# Fitting an antibody to ribonuclease VapC

On a helix of the bacterial ribonuclease VapC sits a glutamate that both chains of our starting antibody Fv reach. Every structure here is predicted, and every verdict on binding is computed from those structures, not measured.

The target: MICIDTNVLVRYLVQDDPEQSVLANRLIDGLSAECPGFIALLTLAELVWVLRRAYGYRRELIQQALAAILTTVEFHIEDRPLALAALQAYENGCGDYADCLIVHGALRAGCETIYTFDRKAARHAGFRLLA

The starting antibody: VH: DVQLQESGPSLVKPSQTLSLTCSVTGDSEGILYQSWIRKFPGNRLEYMGYVKTDGSQKYNPSLKSRISITRDTSKNQYYLDLNSVTTEDTATYYCANFAGYYWGQGTLVTVSA VL: DIVLTQSPATLSVTPGNSVSLSCRASQSMDMLLHWYQQKSHESPRLLIKYTTGLHSGIPSRFSGSGSGTDFTLSINSVETEDFGMYFCQQTQQPPPTFGGGTKLEIK

Predicted starting complex, target first:
């Protein structure tokens, strides 16, 4: 099992570097159920951030990218149920994908409230502004 | 938003190649895999295959010797070619994204002498 | 290939009543089981993804459940717009496969 870093996923998804995208394609298309690629939850959060900020992807496009990744059986997602729950929340308007991961991770851990100094995050369900 | 539209002939003769186009509007970049699905008379759905971001494909093994799915990223178009058709290939053909969030309206293709 | 067997083939219901549609897999599955609705002359519409996930824009009267080989789509208080075909689909083992469908019709 190999680990797929954010920049490899970006090259595969965006296909914007003639040399690196070919290398990313070869690596990812060579995966199998017997030799999967590991994708961490942190990598998914970073991927979303890069696609939004560096490539200007709209929220709907990011949802499709995440759905495709999380449905690909050759990827071993660190916690696929958690990542999928976060995607559901993201589709329903819960903050950024990273916030959705935090909320669902906190719910799984039995947390009642998430405290934050981030005013934008505090507008979302499960968060409370610490003032 | 993303919209998909199938186009192509509605009638194809046996032994010919069925060729369809899926045109995608409202998005050029975020849809990783584009799929073709067909629905036979009698309501049976068959997943035919998909083309990946890099242009590589995965096909249903039952069709592998006859099917080609390709893309043209400059036109935002995806193509289905099905060779050596028979009357058993009569179906409504859909393009859809891999996750199934967006579907075209479907196009009926009849294979008849 | 994973074979999905849907039952019943046809389900007659009076609007306002609740129903459950069954999808049984030929082998044990994880969560990559999805439900689609298809009304006459329309394209399939995603209802439930990943066994339990309600797709955006789908009414909350729809829900999904199940594990292993047995999966269920439930419709609480069926409305007249709900009549049509329902298909389950698996994407866990290539090739993706669909069930044979359940026709939901007015009693």
């Amino acid at each position: 099992m190999i680990c797929i870093d954010t920049n490899v996923l970006v090259r595969y998804l965006v296909q914007d570097d003639p040399e690196q995208s070919v290398l990313a394609n070869r690596l990812i298309d060579g995966l199998s159920a017997e030799c999967p690629g590991f994708i961490a939850l942190l990598t998914l959060a970073e991927l979303v951030w890069v696609l939004r900020r560096a490539y200007g992807y709209r929220r709907e496009l990011i949802q499709q990218a995440l759905a495709a990744i999380l449905t690909t059986v050759e990827f071993h997602i660190e916690d696929r149920p958690l990542a999928l729950a976060a995607l559901q929340a993201y589709e329903n308007g819960c903050g950024d994908y990273a916030d959705c991961l935090i909320v669902h991770g906190a719910l799984r851990a039995g947390c009642e409230t998430i405290y934050t100094f981030d005013r934008k995050a505090a507008r979302h369900a499960g968060f409370r502004l610490l003032a | 938003d993303v919209q998909l539209q199938e186009s192509g002939p509605s009638l194809v003769k046996p032994s010919q190649t069925l060729s369809l186009t899926c045109s995608v509007t409202g998005d050029s970049e975020g849809i990783l895999y584009q799929s073709w699905i067909r629905k036979f008379p009698g309501n049976r759905l068959e997943y035919m295959g998909y083309v990946k971001t890099d242009g590589s494909q995965k096909y249903n093994p039952s069709l592998k010797s006859r099917i080609s799915i390709t893309r043209d990223t400059s036109k935002n178009q995806y193509y289905l070619d099905l060779n050596s058709v028979t009357t058993e290939d009569t179906a409504t053909y859909y393009c859809a994204n891999f996750a199934g969030y967006y579907w075209g309206q479907g196009t009926l293709v009849t294979v008849s002498a | 290939d994973i074979v999905l067997t849907q039952s019943p083939a046809t389900l007659s219901v009076t609007p306002g009543n609740s129903v459950s549609l069954s999808c049984r897999a030929s082998q044990s599955m994880d969560m990559l089981l999805h439900w689609y609705q298809q009304k006459s002359h329309e394209s399939p519409r995603l209802l439930i993804k990943y066994t339990t996930g309600l797709h955006s824009g789908i009414p909350s009267r729809f829900s999904g459940s199940g594990s292993g080989t047995d999966f269920t789509l439930s419709i609480n208080s069926v409305e007249t717009e709900d009549f049509g075909m329902y298909f389950c689909q698996q994407t866990q083992q290539p090739p993706p496969t669909f069930g044979g469908g359940t026709k939901l019709e007015i009693k």

HC and LC mark the antibody's heavy and light chains, and residues without either tag belong to VapC. Numbering runs sequentially along each chain.

That glutamate, E91, pairs with LC K49 and hydrogen-bonds to HC Y101. Elsewhere, CDR-H1 lies against L13 and A65, while CDR-H2 faces the acidic D29.

## The first two heavy-chain loops

What does G to A at HC position 30, in CDR-H1, do? The variant scores above the start and becomes the current lead. Glycine only grazes L61, Q64 and A65, whereas alanine's backbone hydrogen-bonds to Q64. Nearby, HC L32 gains contacts with L61 and Q64, although CDR-H3 loses some packing. Alanine is less flexible than glycine and may steady the loop against this helix.

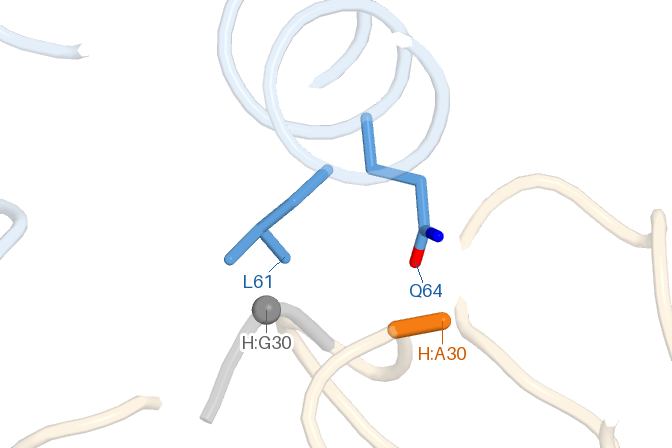
G to A at HC position 30 near L61 and Q64, with the old binder laid onto the new pose, the old residue gray, the new orange and the target's blue. The close-ups each come from a single predicted structure, whose polar contacts are dashed; the description keeps to bonds found in a majority of the models.

How about D to E at HC position 27, in the same loop? It scores about level with the current lead, so aspartate stays. The aspartate forms a salt bridge with R58, while the longer glutamate finds no lasting partner. Either that bridge matters little or shifts elsewhere offset its loss.

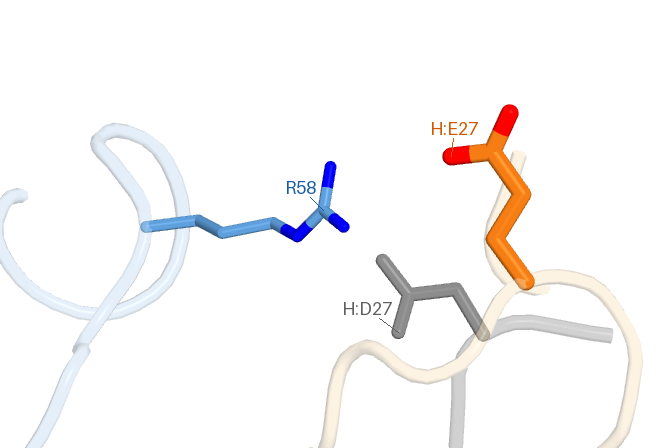
D to E at HC position 27, beside R58.

What happens with D to K at HC position 27, D to I at HC position 54, D to W at LC position 30 and M to T at LC position 31? The variant comes out far behind in the prediction and is dropped. It cannot be placed reliably, so its contacts are unknown. In the current lead, HC D27 pairs with R58, HC D54 meets Q15 and N25, LC D30 brushes R80, and LC M31 rests on P81 and L84. Lysine might repel R58, but no single mutation can be blamed.

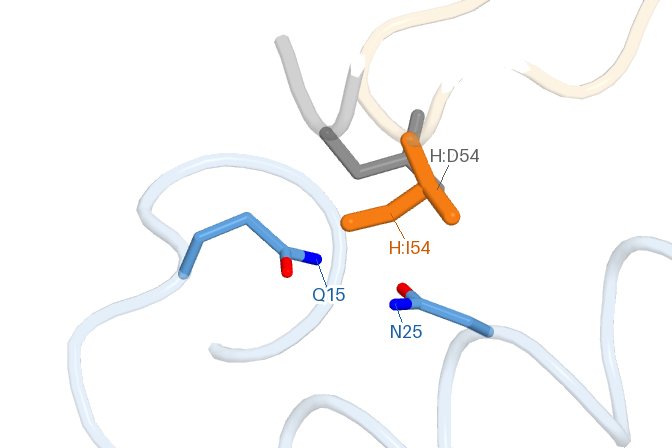
D to I at HC position 54, with Q15 and N25.

And D to S at HC position 54, in CDR-H2, on its own? This scores above the current lead and replaces it. Aspartate touches Q15 and hydrogen-bonds to N25; serine nestles against Y12 and N25 and hydrogen-bonds to D29. A small neutral hydroxyl plausibly suits D29 better than another negative charge does. HC K58 also gains a salt bridge to E74, though CDR-H1 gives up its backbone bonds to Q64.

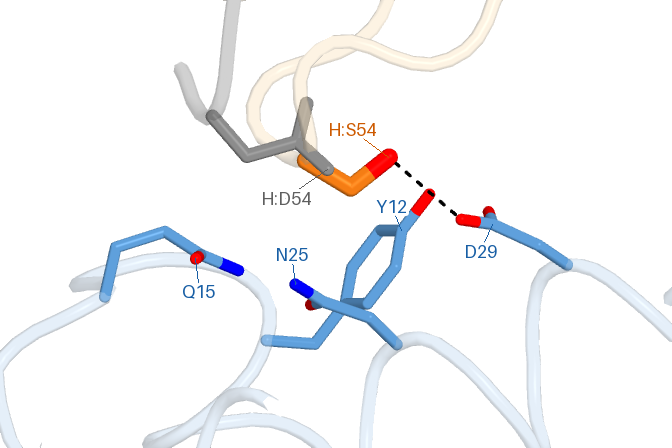
D to S at HC position 54, among Y12, Q15, N25 and D29.

Does E to Q at HC position 29, in CDR-H1, matter? The prediction is essentially a tie, and glutamate remains. It leans on L61, which glutamine only skims, so neither its charge nor that contact seems important.

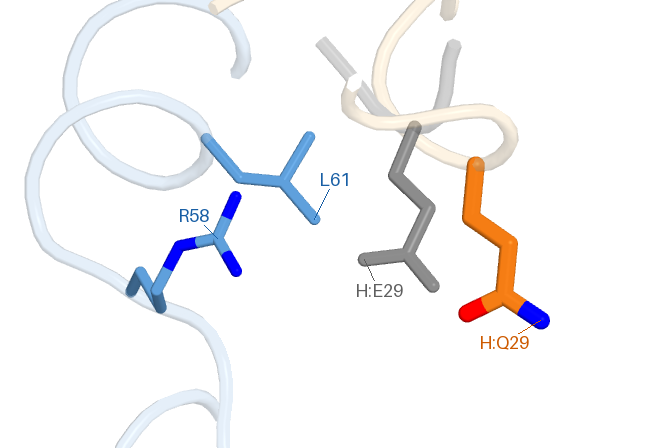
E to Q at HC position 29, near R58 and L61.

## Around the helices bearing Q64 and E91

What comes of combining, all in HC, L to I at position 32, S to T at positions 54 and 56, and Y to P at position 102? The variant scores far below the current lead and is set aside. Both threonines keep the serines' bonds to D29. However, isoleucine sits on A68 instead of leucine's Q64 and A65, and proline loses tyrosine's bond to E60 and its packing against Q64. Neighboring HC Y101 loses its bond to E91 too. Proline may distort CDR-H3, but its effect is not isolated.

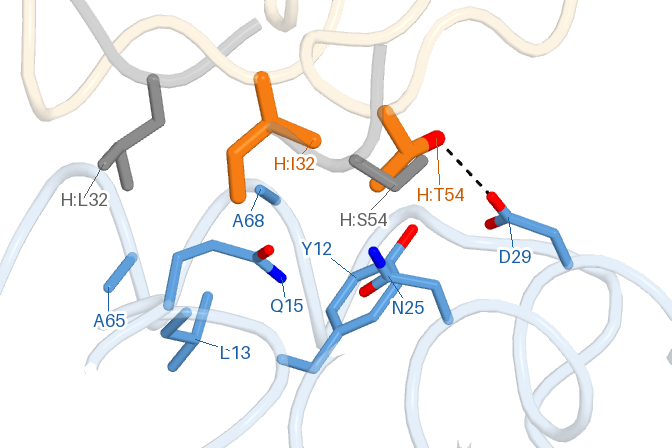
S to T at HC position 54 and L to I at HC position 32, with Y12, N25, D29, A65 and A68.

How does K to R at LC position 49, in the framework, fare? It comes out behind in the prediction, so lysine is retained. Lysine forms a salt bridge with E91, but arginine makes no consistent target contact, and heavy-chain contacts with R58 and Q64 also lapse. The charge is unchanged, which suggests that arginine's longer, broader shape fits poorly here.

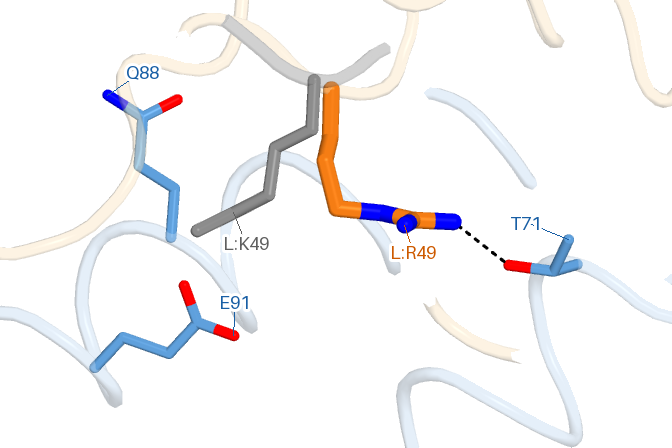
K to R at LC position 49, near T71, Q88 and E91.

What if K to H at LC position 49 accompanies Y to T at HC position 33, N to Q at HC position 97 and Y to Q at HC position 101? This scores far below the current lead, and none of it is kept. No dependable pose emerges. The replaced residues supply, in order, the E91 salt bridge, packing against Y12, a hydrogen bond to Q64, and a ring spanning Q64 and E91. Altering both partners of E91 may be costly, though the mutations cannot be judged separately.

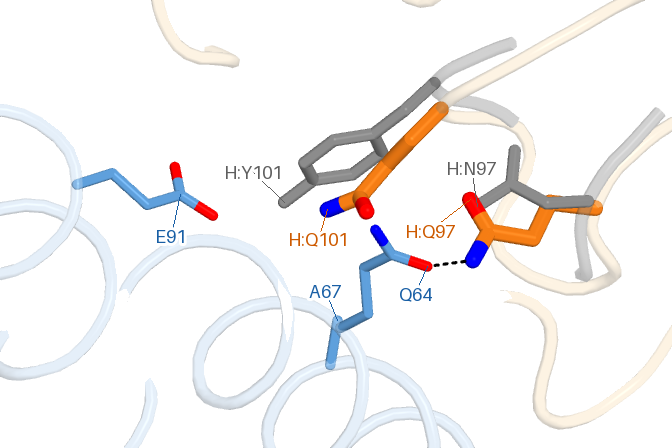
Y to Q at HC position 101 and N to Q at HC position 97, with Q64, A67 and E91.

Back in CDR-H1, what does A to R at HC position 30 bring? The variant comes out ahead in the prediction and takes over as the current lead. Alanine scarcely reaches L61 and Q64. Arginine lies along L61 and hydrogen-bonds to Y57, and the loop's backbone bonds to Q64 return. Its long hydrocarbon stem and polar tip probably suit a leucine and a tyrosine lying close together.

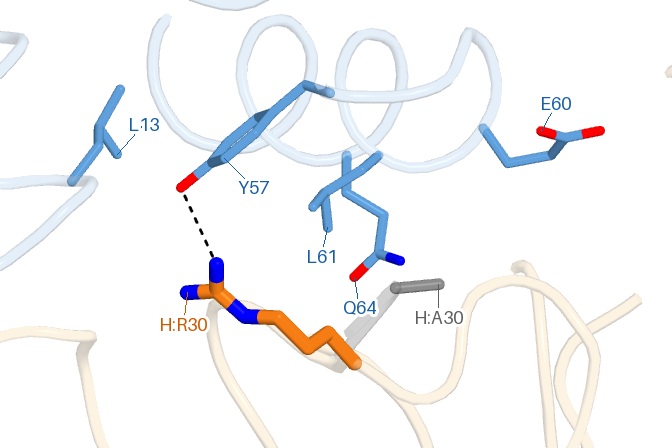
A to R at HC position 30, with Y57, E60, L61 and Q64.

## The L13 patch and the light-chain loops

How does L to Y at HC position 32 do alongside Y to R at position 50, G to L at position 53 and L to I at position 54 in LC? The set comes out far behind in the prediction and is discarded. HC Y32 adds L13 to leucine's packing partners, but the backbone bonds to Q64 vanish. In CDR-L2, arginine gives up tyrosine's contact with T71 and reaches L87 and E91, leucine covers Q88 and E91 where glycine hardly touches, and LC position 54 loses its backbone bond to Q88. Crowding around E91 is possible, but the contacts do not clearly explain so large a fall.

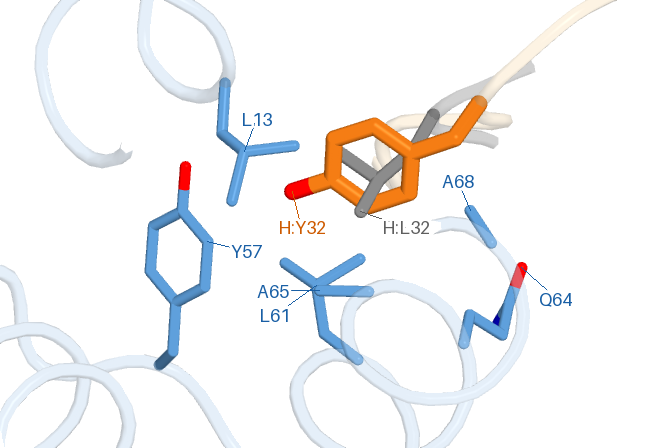
L to Y at HC position 32, among L13, L61, Q64 and A65.

What about I to T at HC position 31, S to K at HC position 54, L to M at LC position 32 and L to F at LC position 54? The variant scores far below the current lead, which stands. Its placement is too uncertain to read contacts from. In the current lead, HC I31 grazes Q64, HC S54 bonds to D29, LC L32 rests on T71, and the LC L54 backbone bonds to Q88. Lysine might be too long for serine's place beside Y12 and N25, despite complementing D29, but any of these mutations could contribute.

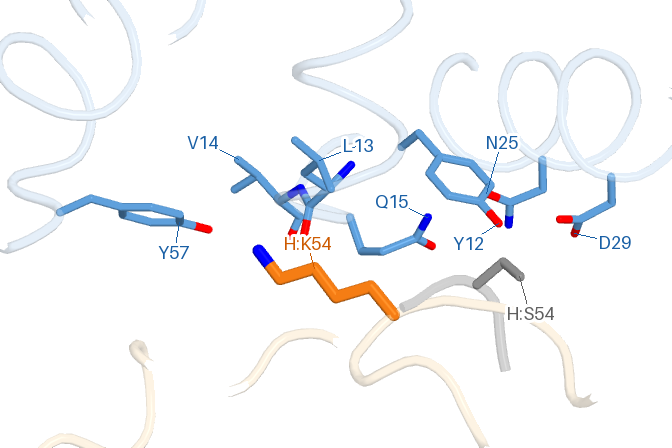
S to K at HC position 54 near Y12, N25 and D29, with the variant laid onto the earlier design's pose.

Where do L to F at HC position 32, T to I at HC position 53, M to Q at LC position 31 and T to L at LC position 91 take the design? Together they score above the current lead, and all are carried forward. Phenylalanine keeps leucine's packing against L61, Q64 and A65 and extends it to L13 and A68, though the backbone bonds to Q64 go. Isoleucine trades threonine's contact with L13 and bond to the Y12 backbone for packing against Y12 and Q15. HC R30 also gains a bond to the V14 backbone, and HC Y33 one to T72. Both LC positions keep their old neighbors, so broader heavy-chain packing is a plausible but unproven explanation.

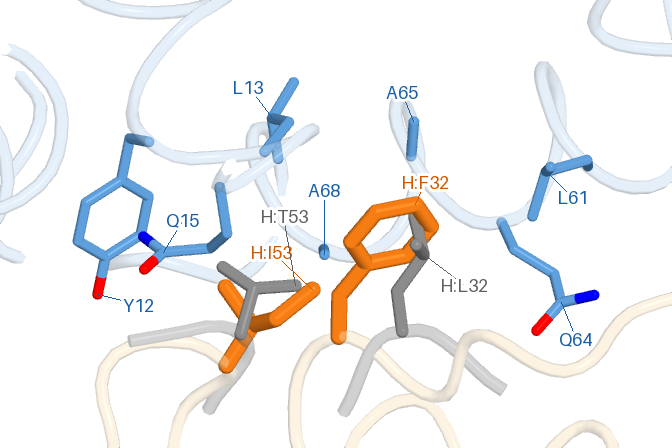
L to F at HC position 32 and T to I at HC position 53, with Y12, L13, Q15, L61, A65 and A68.

## Beside A68, Y12 and D29

What is the effect of Y to M at HC position 33, in CDR-H1? The two designs score about alike, and tyrosine stays. Methionine preserves the packing against A68 but loses the hydrogen bond to T72, suggesting that this bond is dispensable.

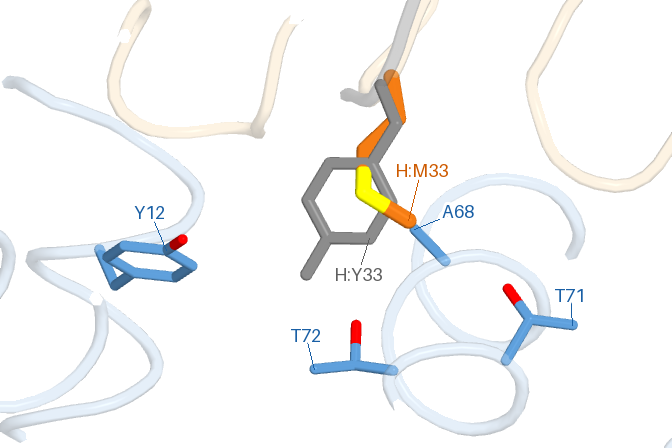
Y to M at HC position 33, near Y12, A68, T71 and T72.

And I to V at HC position 53, in CDR-H2? The prediction hardly moves, so isoleucine is kept. Both lie against Y12, with valine touching L13 in place of Q15. Either branched hydrophobic side chain appears to serve.

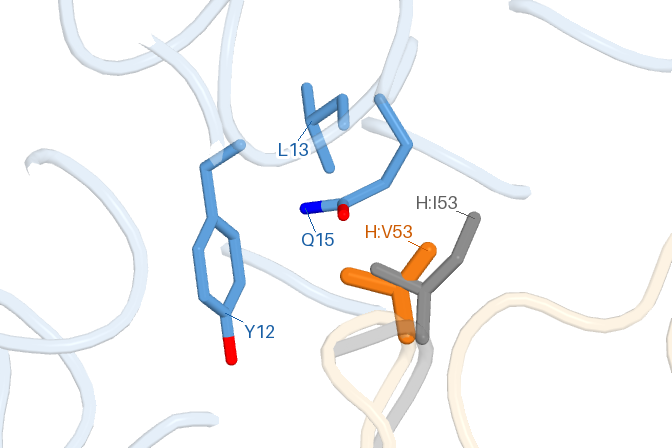
I to V at HC position 53, with Y12, L13 and Q15.

Further along that loop, what follows from S to L at HC position 56? It comes out roughly even, leaving serine in place. Both residues rest against D29, while HC K52 switches its salt bridge from D29 to E74, perhaps a fair exchange.

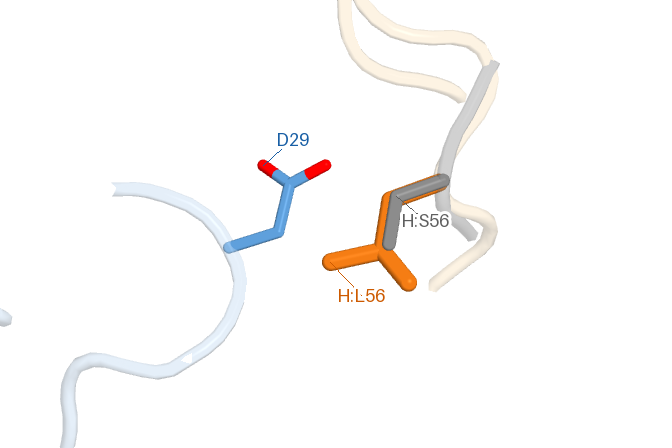
S to L at HC position 56, beside D29.

## The whole interface

The best design scores far above the start. It carries HC R30, F32, I53 and S54, together with LC Q31 and L91.

Its sequence: VH: DVQLQESGPSLVKPSQTLSLTCSVTGDSERIFYQSWIRKFPGNRLEYMGYVKISGSQKYNPSLKSRISITRDTSKNQYYLDLNSVTTEDTATYYCANFAGYYWGQGTLVTVSA VL: DIVLTQSPATLSVTPGNSVSLSCRASQSMDQLLHWYQQKSHESPRLLIKYTTGLHSGIPSRFSGSGSGTDFTLSINSVETEDFGMYFCQQLQQPPPTFGGGTKLEIK

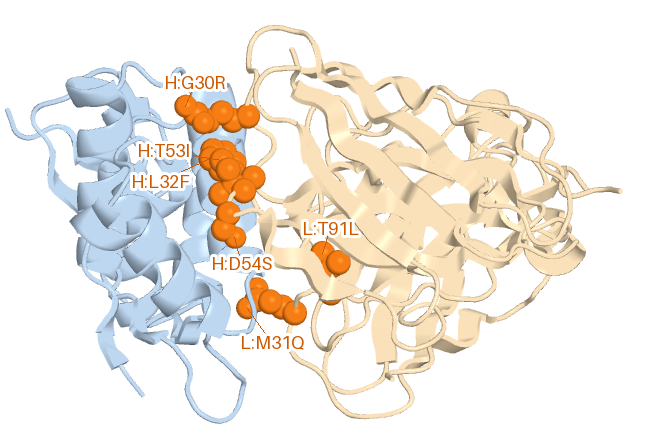
The final complex, with VapC pale blue, the antibody pale orange and the side chains that differ from the start as orange spheres.

The predictions most clearly favor arginine at HC position 30, long enough to reach Y57, and a small hydrogen-bonding serine at HC position 54, facing D29. They also favor lysine over arginine at LC position 49, where it shares E91 with HC Y101. Hydrophobic packing by HC F32 across L13, L61, A65 and A68, and by HC I53 against Y12, is favored as part of a group of mutations. HC positions 27, 29, 33, 53 and 56 each tolerate the single substitution tried there.

The predictions argue against an acid at HC position 54 and, less certainly because those mutations come in groups, against bulky residues there, replacing the CDR-H3 tyrosines, or remodeling CDR-L2 where it meets T71, L84 and Q88.